A binder for this site on a DUF2268 domain-containing protein from the Patescibacteria group has to satisfy several kinds of chemistry at once. Aromatic side chains offer greasy surface to cover, a short strand offers backbone hydrogen bonds, and charged residues lie close to both. Burying the greasy parts is favorable, but any polar group stripped of water needs a new partner.

Target sequence: MKIKLNKQLDKEVYSAFRESVFGGADFGKKIRDDHPGITKENHIEYIDTFYKTHEQELLNTLEDTKKCFSEIKEALFTELSKYFGRDFSKENYTCYLSIFDCNPRYIETKTFQVYYKRPHHLRKEVIAHELTHFAFYDFCYSIGIKDSKALWELSEIFNVIFLNLPSIHNAIGAEELLFYPDLKEKLEAIKLIWEKQLGAKEFVMESVKYLESR

Starting nanobody (VHH) sequence: EVQLLESGGGEVQPGGSLRLSCAASGFTFSESVLSWYRQAPGKQREWVSTIHSSGSTDYAESVKGRFTISRDNAKNTLYLQMSSLRAEDTAVYYCATWVLSGSRTGIPFFQLYWGQGTLVTVKP

The predicted pose of the binder on its target:
């Protein structure tokens, strides 16, 4: 996985989230709280200056984020390869640090961002979470499954089940939790399908069929 | 489900104009953040412009003053009016929207959804 800084991408992130409110959370306010003095008019110069004046902190966090990945890499890709029957460690993944706590994901380019002030153990969780999503979607597309609400729901549920496997849980050092209350009953139903110990294809197809019927 | 369908691409002479459209469904269009991206052959996809639900807009420096993003909430349609087109504007143009995809341990995640794209070719 490539782990890099990209101040141009942060300029796009600012533009995308400066007035965004999702689920009652005001991401524009979050940006302004974290970065007093940033405005629509000055954001390009503000971001350029922030990267320059915080260069050493950003570079130190970049190196520490490489350590976050190294601590989970073997456990995560071993379990992914075992479950899906495919070596996901050879894919071109990209992690950008961000000065903003907005956490964008780009499925087609296997790219995501992680907030640079996030603690080490939580950066491990974000990396594991995002890489698992990329592997899950790649597998589903390879067997002819198309994007849908059901597939999105399964992707979130799968992460809760999969990232709590003992070897992955031990490497992350934290339990994965479901934060969508309306998926709670679906999670319990999908856990029953998981307990059948089906192959990955059969698990995904049966789970999507269940979710589509709801 | 999020659906985005671009149209209005084609061939145009340098200095010409085109208007791209994006028909959208599967999300609350009037409350969404909508963007245009483009991808030239052999290059990475790049951001072009964004429009917020308030009508506030942002543009990449390379298109500022030449391109205008707009939205029609009654028709669930995003537009990109392109003028003073140049050879370097040749690309597949994608409309896109951000959707909240998850929140784990208080960490929200946002997934960018794209359409199929529409090809704009500016003749040499």
């Amino acid at each position: 996985m490539k782990i890099k800084l990209n101040k141009q991408l942060d300029k796009e992130v600012y533009s995308a989230f400066r007035e965004s409110v999702f689920g009652g959370a005001d991401f524009g306010k979050k940006i302004r709280d974290d970065h007093p003095g940033i405005t629509k008019e000055n954001h390009i110069e503000y971001i350029d200056t922030f990267y320059k004046t915080h260069e050493q902190e950003l570079l130190n966090t970049l190196e520490d984020t490489k350590k976050c990945f190294s601590e989970i890499k073997e456990a995560l890709f071993t379990e992914l390869s075992k479950y899906f029957g495919r070596d996901f460690s050879k894919e071109n993944y990209t992690c950008y640090l961000s000065i903003f706590d907005c956490n964008p994901r780009y499925i087609e380019t296997k790219t995501f961002q992680v907030y640079y002030k996030r603690p080490h153990h939580l950066r491990k969780e974000v990396i594991a979470h995002e890489l698992t999503h990329f592997a899950f979607y790649d597998f589903c597309y390879s067997i002819g499954i198309k994007d849908s609400k059901a597939l999105w729901e399964l992707s979130e549920i799968f992460n809760v089940i999969f990232l709590n496997l003992p070897s992955i849980h031990n490497a992350i050092g934290a339990e994965e939790l479901l934060f969508y209350p309306d998926l709670k009953e679906k999670l319990e139903a999908i856990k029953l399908i998981w307990e059948k110990q089906l192959g990955a294809k059969e698990f995904v197809m049966e789970s999507v069929k269940y979710l589509e019927s709801r | 489900e999020v659906q985005l369908l671009e149209s209005g691409g084609g061939e145009v002479q340098p200095g010409g104009s085109l208007r791209l459209s994006c028909a959208a469904s599967g999300f609350t269009f009037s409350e969404s953040v909508l963007s245009w991206y483009r991808q030239a052959p052999g290059k990475q996809r790049e951001w072009v412009s964004t429009i917020h639900s308030s009508g506030s807009t942002d543009y990449a420096e390379s298109v500022k003053g030449r391109f205008t993003i707009s939205r029609d909430n009654a028709k669930n349609t995003l537009y990109l009016q392109m003028s003073s087109l140049r050879a370097e504007d040749t690309a597949v143009y994608y409309c896109a929207t951000w959707v909240l995809s998850g929140s784990r341990t208080g960490i929200p995640f946002f997934q960018l959804y794209w359409g199929q794209g529409t090809l704009v070719t500016v003749k040499p």

Residues are numbered sequentially along each chain, not by an antibody scheme. All structures and outcomes here come from computation, and no affinity has been measured.

In the starting model, the binder's CDR2 loop meets the target's R18, E19 and K40, while its long CDR3 loop covers the target's F17, F22 and F27 and pairs with the strand around R105. Each variant makes one swap in the current lead, the best design so far, and is ranked against it.

## S56F

The binder's S56, in CDR2, hydrogen-bonds to the target's R18. With phenylalanine here, predicted binding is greatly reduced, and the model gives no reliable placement for the nanobody. The swap removes the bonding hydroxyl and probably forces a large ring into a charged patch that suits it poorly.

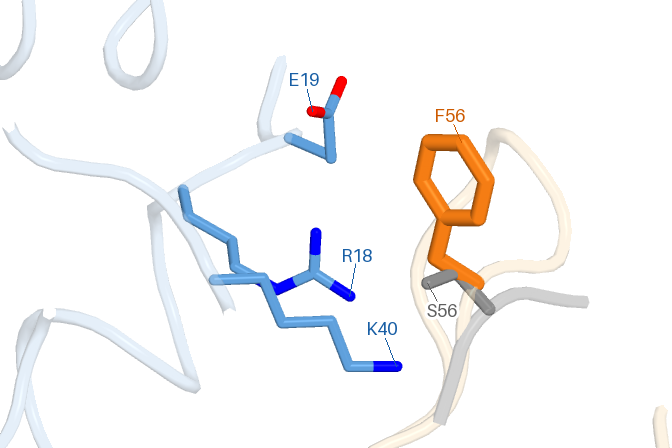
S56F is shown with the target's R18, E19 and K40, with the old side chain in gray, the new one in orange and target residues in blue. In every panel, a dashed line is a polar contact in that particular model; a bond that most other predictions lack is treated as absent in the text.

## G102S

In CDR3, G102 uses its backbone to hydrogen-bond to the target's Y180. The serine variant is a poorer predicted binder, with no dependable structure to inspect. Glycine fits tight spaces and adopts backbone angles that other residues resist, so even a small side chain may disturb the loop.

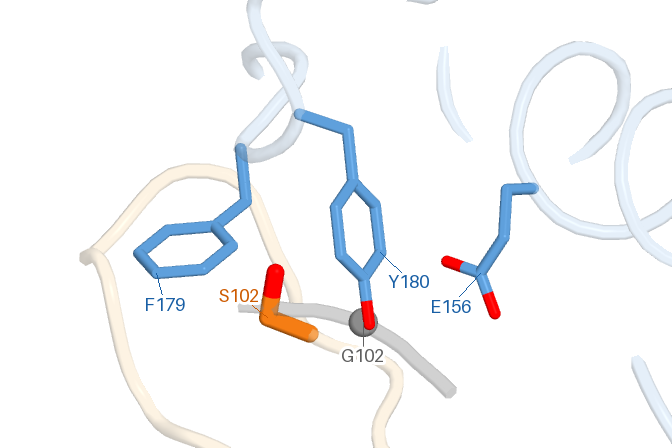
G102S is shown beside the target's E156, F179 and Y180.

## R104N

R104 of CDR3 forms a salt bridge with the target's E176, hydrogen-bonds to H129 and lies against both. Swapping it for asparagine leaves predicted binding essentially unchanged. The shorter side chain hydrogen-bonds to the target's E176 and touches L177, which may make up for the lost charge pair. The starting design remains the current lead.

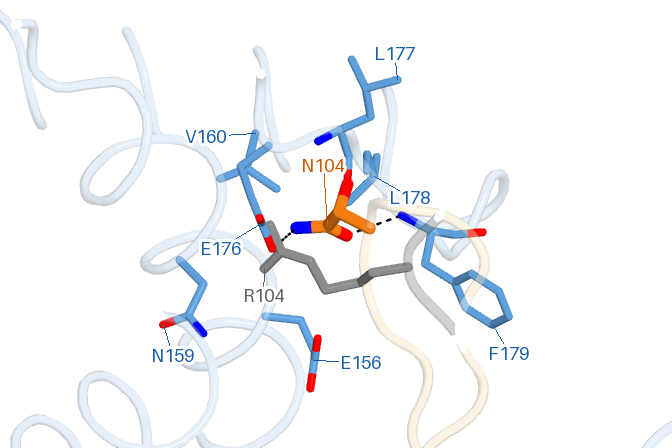
R104N appears among target residues including E176, L177 and F179.

## F109H

The ring of F109, in CDR3, rests against the target's N103, V126, H129 and E130. Histidine in its place reduces predicted binding and leaves the binding geometry uncertain. A smaller, more polar ring plausibly fills this space less well and costs more to remove from water.

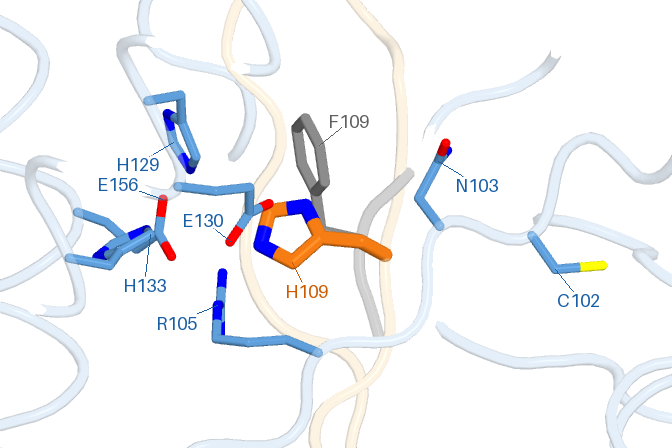
F109H is drawn with nearby target residues, including N103, H129 and E130.

## L100V

CDR3's L100 makes hydrophobic contact with the target's F22. Valine gives a poorer predicted binder, whose contacts cannot be assigned with confidence. Valine is also hydrophobic but is a carbon shorter, so the likely problem is reach.

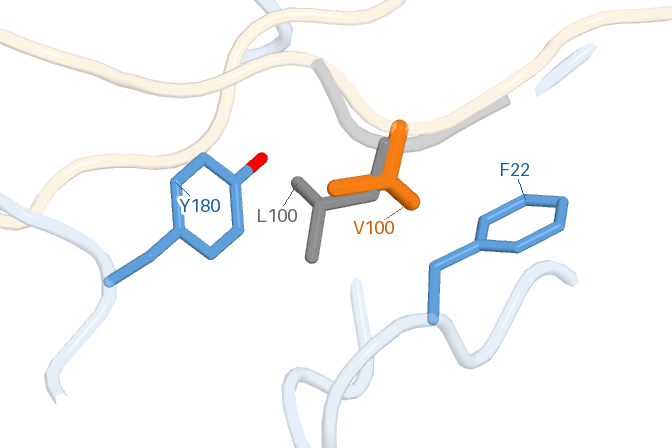
L100V is shown with the target's F22 and Y180.

## S101N

The binder's S101, in CDR3, hydrogen-bonds to the target's R105 and W152, while its backbone bonds to W152 and Y180. Predicted binding is reduced when it becomes asparagine. No trustworthy complex emerges, but a longer side chain may be unable to place its polar atoms where the serine hydroxyl sits.

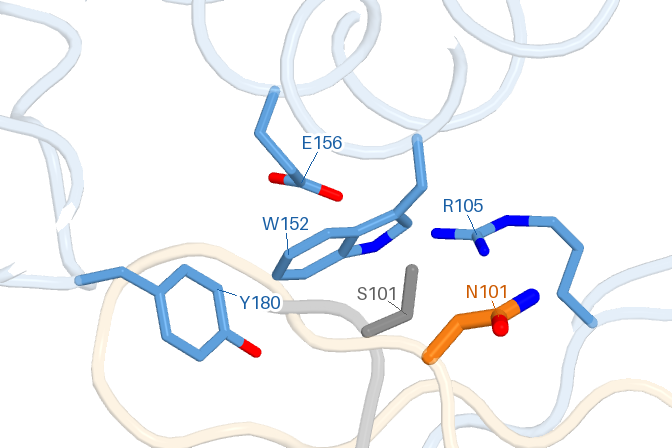
S101N appears with the target's R105, W152, E156 and Y180.

## G106Y

G106 in CDR3 only grazes the target's F179. Putting tyrosine here makes a poorer predicted binder, and the nanobody's position becomes uncertain. With so little direct contact to lose, the cause may lie in the loop's shape, which could depend on glycine's flexibility.

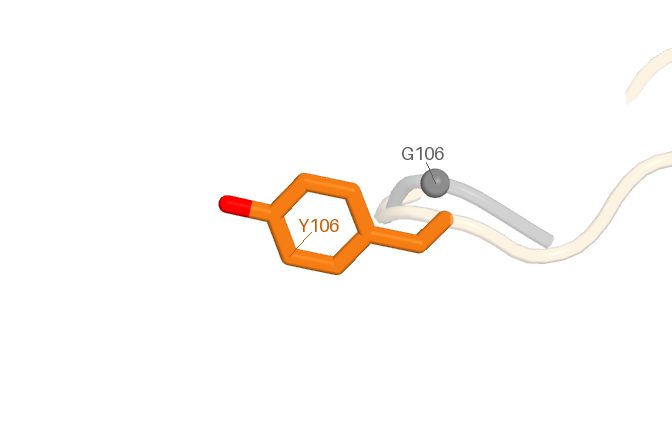
G106Y is shown with no target residue near enough to be drawn.

## G106M

This variant replaces the same glycine, at the fringe of the target's F179, with methionine. Predicted binding is again reduced, without a reliable model of the complex. Since a flexible chain and a rigid ring both fare worse, the loop probably needs glycine's small size or backbone freedom.

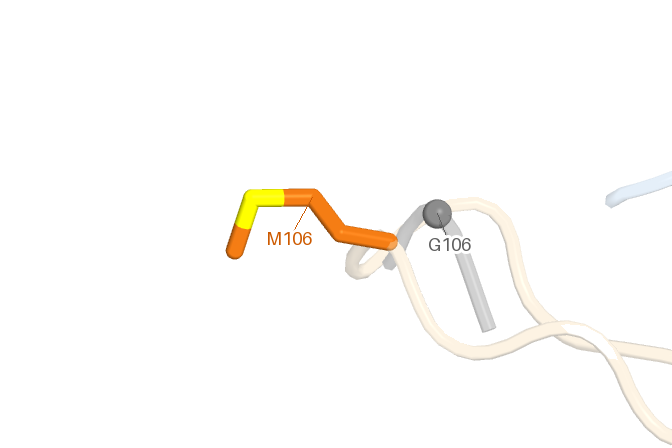
G106M is shown alone, as no target residue lies close enough to draw.

## L112I

Near the end of CDR3, L112 pairs backbone to backbone with the target's R105 and leans on Y106. Isoleucine improves predicted binding, and this variant becomes the current lead. I112 keeps the same contacts, while the binder's W98 loses its contact with the target's A16, so the contacts do not explain the gain. One possibility is that isoleucine, branched at its beta carbon, favors the extended backbone needed for strand pairing.

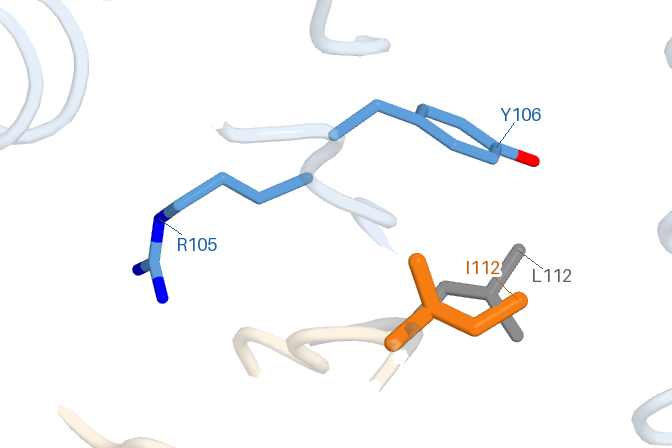
L112I is drawn beside the target's R105 and Y106.

## S54G

Back in CDR2, S54 hydrogen-bonds to the target's E19. The glycine variant is a much poorer predicted binder than the current lead, and the model cannot place it with confidence. Losing the hydroxyl removes a partner for the target's carboxylate, and the added flexibility may also loosen the loop.

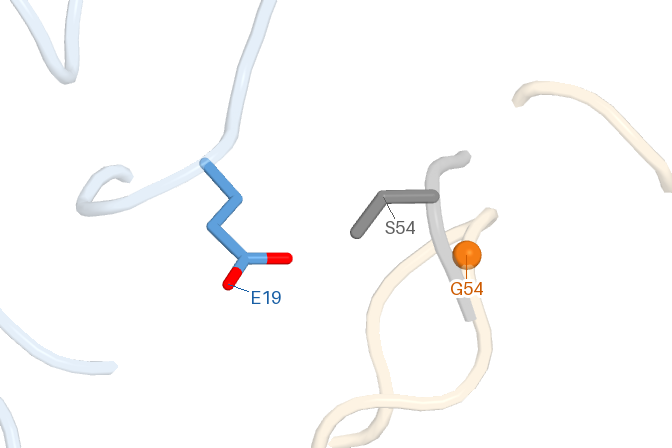
S54G is shown with the target's E19.

## F109R

Arginine now replaces the binder's F109, which sits against the target's N103, V126, H129 and E130. Predicted binding is sharply reduced. R109 forms salt bridges with the target's E125 and E130 and still touches H129, but it lies near the target's positively charged R105. The binder's R104 also stops resting on E125.

Repulsion and the cost of burying a charge probably outweigh the new salt bridges. Together with the histidine result, this suggests that the position prefers a nonpolar ring despite its acidic neighbors.

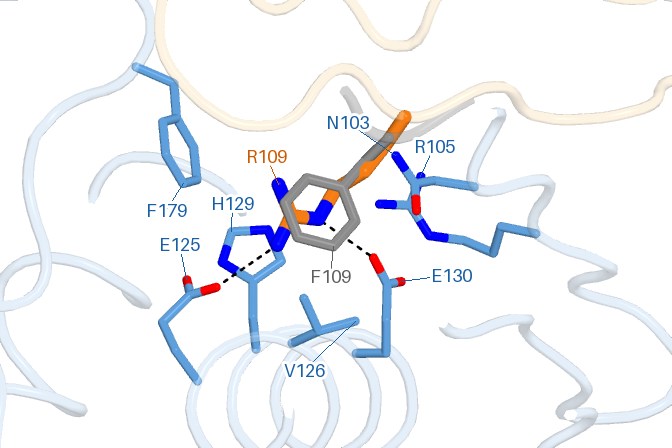
F109R appears among target residues including R105, E125, H129 and E130.

## S101R

In the current lead, S101 hydrogen-bonds to the target's R105 and, through its backbone, to Y180. The swap to arginine yields a poorer predicted binder. R101 lies against the target's W152 but keeps neither bond. Elsewhere, the binder's W98 regains the target's A16, and its F109 loses the target's H129. As with asparagine, a larger residue seems unable to reproduce serine's close polar fit.

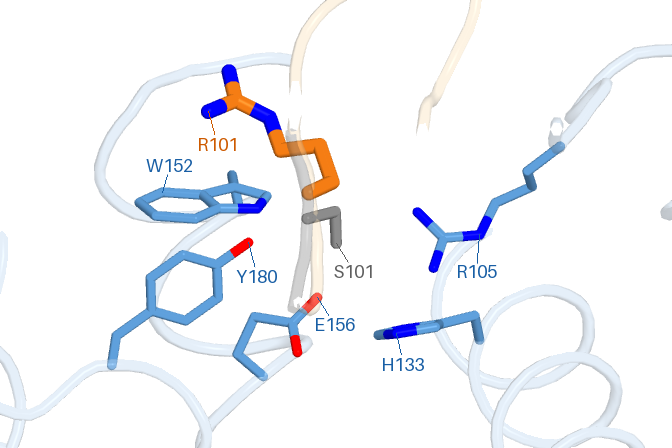
S101R is drawn with the target's R105, H133, W152, E156 and Y180.

## L100G

L100 in the current lead touches the target's F22 and F179, and its backbone hydrogen-bonds to Y180. Cutting it back to glycine greatly reduces predicted binding and leaves no well-defined complex. Shortening this side chain hurts and removing it hurts more, which suggests that leucine's hydrophobic bulk helps seat CDR3 on the target's rings.

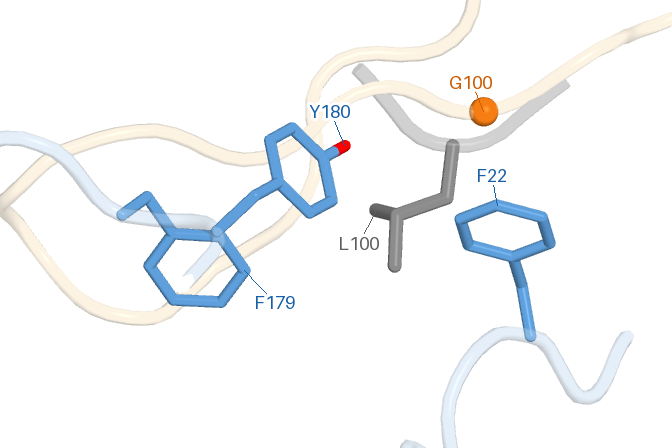
L100G is shown near the target's F22, F179 and Y180.

## P108Y

P108 of CDR3 contacts the target's F27 and makes a backbone hydrogen bond to N103. With tyrosine, predicted binding is improved, so the current lead now carries P108Y/L112I. Y108 preserves those interactions and also reaches the target's A25, although the binder's D58 no longer nestles against the target's R18. The larger ring probably helps by covering more nonpolar surface.

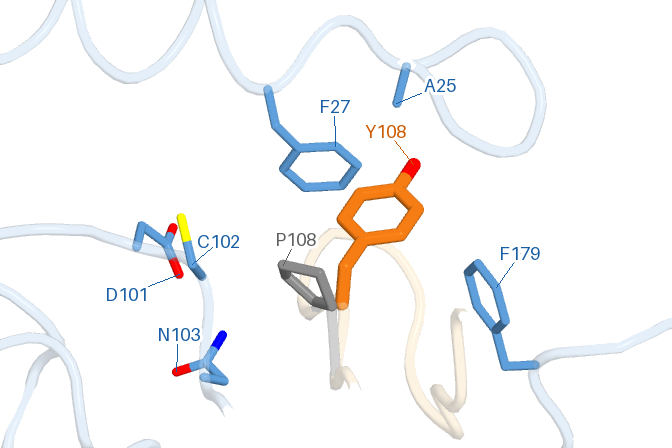
P108Y appears with target residues including A25, F27 and N103.

## F110L

The binder's F110, in CDR3, sits among the target's F17, F22 and F27, with its backbone bonded to those of N103 and R105. The leucine variant is a better predicted binder, and the swap is carried into the current lead. L110 retains all these contacts, and the binder's V33, in CDR1, and W98 now touch the target's F22 as well. A smaller hydrophobic side chain may let its neighbors settle closer around the aromatic cluster.

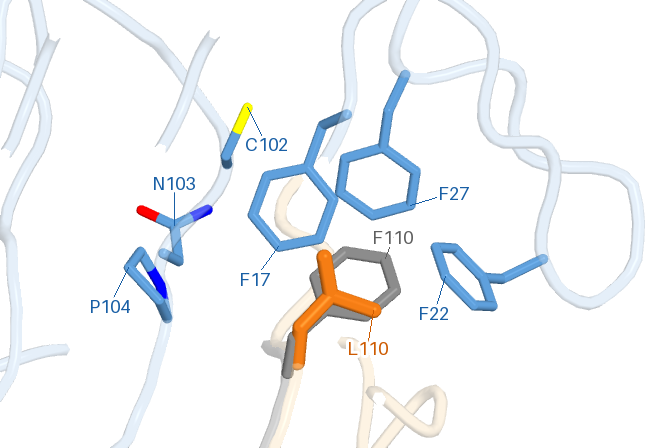
F110L is drawn with target residues including F17, F22, F27 and N103.

## What this target wants

The top-ranked design carries P108Y/F110L/L112I and is a far better predicted binder than the start, with a confidently modelled interface.

Final sequence: EVQLLESGGGEVQPGGSLRLSCAASGFTFSESVLSWYRQAPGKQREWVSTIHSSGSTDYAESVKGRFTISRDNAKNTLYLQMSSLRAEDTAVYYCATWVLSGSRTGIYFLQIYWGQGTLVTVKP

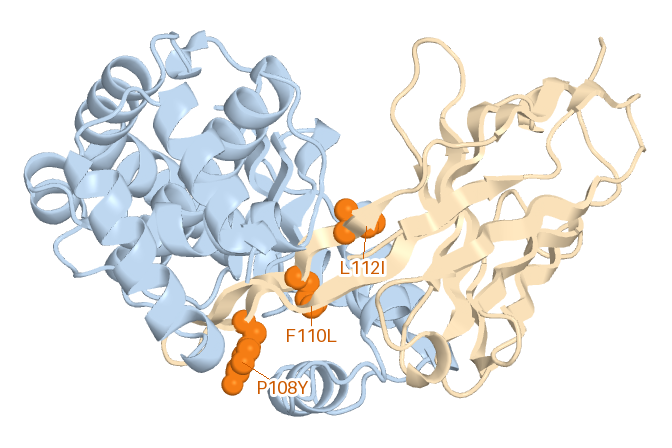
The whole final complex is shown with the target in pale blue, the binder in pale orange and the side chains that differ from the start as orange spheres.

The predictions favor a CDR3 that combines fitted hydrophobic side chains with backbone pairing. The binder's W98, L100, Y108 and L110 together cover the target's F17, F22 and F27, while the backbone at binder positions 108, 110 and 112 bonds along the target's N103 and R105. Shape appears to matter more than bulk: the preferred residues are leucine at 100 and 110, tyrosine at 108, phenylalanine at 109 and isoleucine at 112.

Around this core, the predictions favor small hydrogen-bonding side chains, with serines at binder positions 54, 56 and 101 facing the target's E19, R18 and R105, respectively. They also favor glycine at binder positions 102 and 106, whereas 104 accepts either arginine or asparagine.

The swaps they disfavor are those that remove the CDR2 hydroxyls, enlarge S101 or those CDR3 glycines, shorten L100, or put a polar or positively charged residue at 109, even when it gains salt bridges.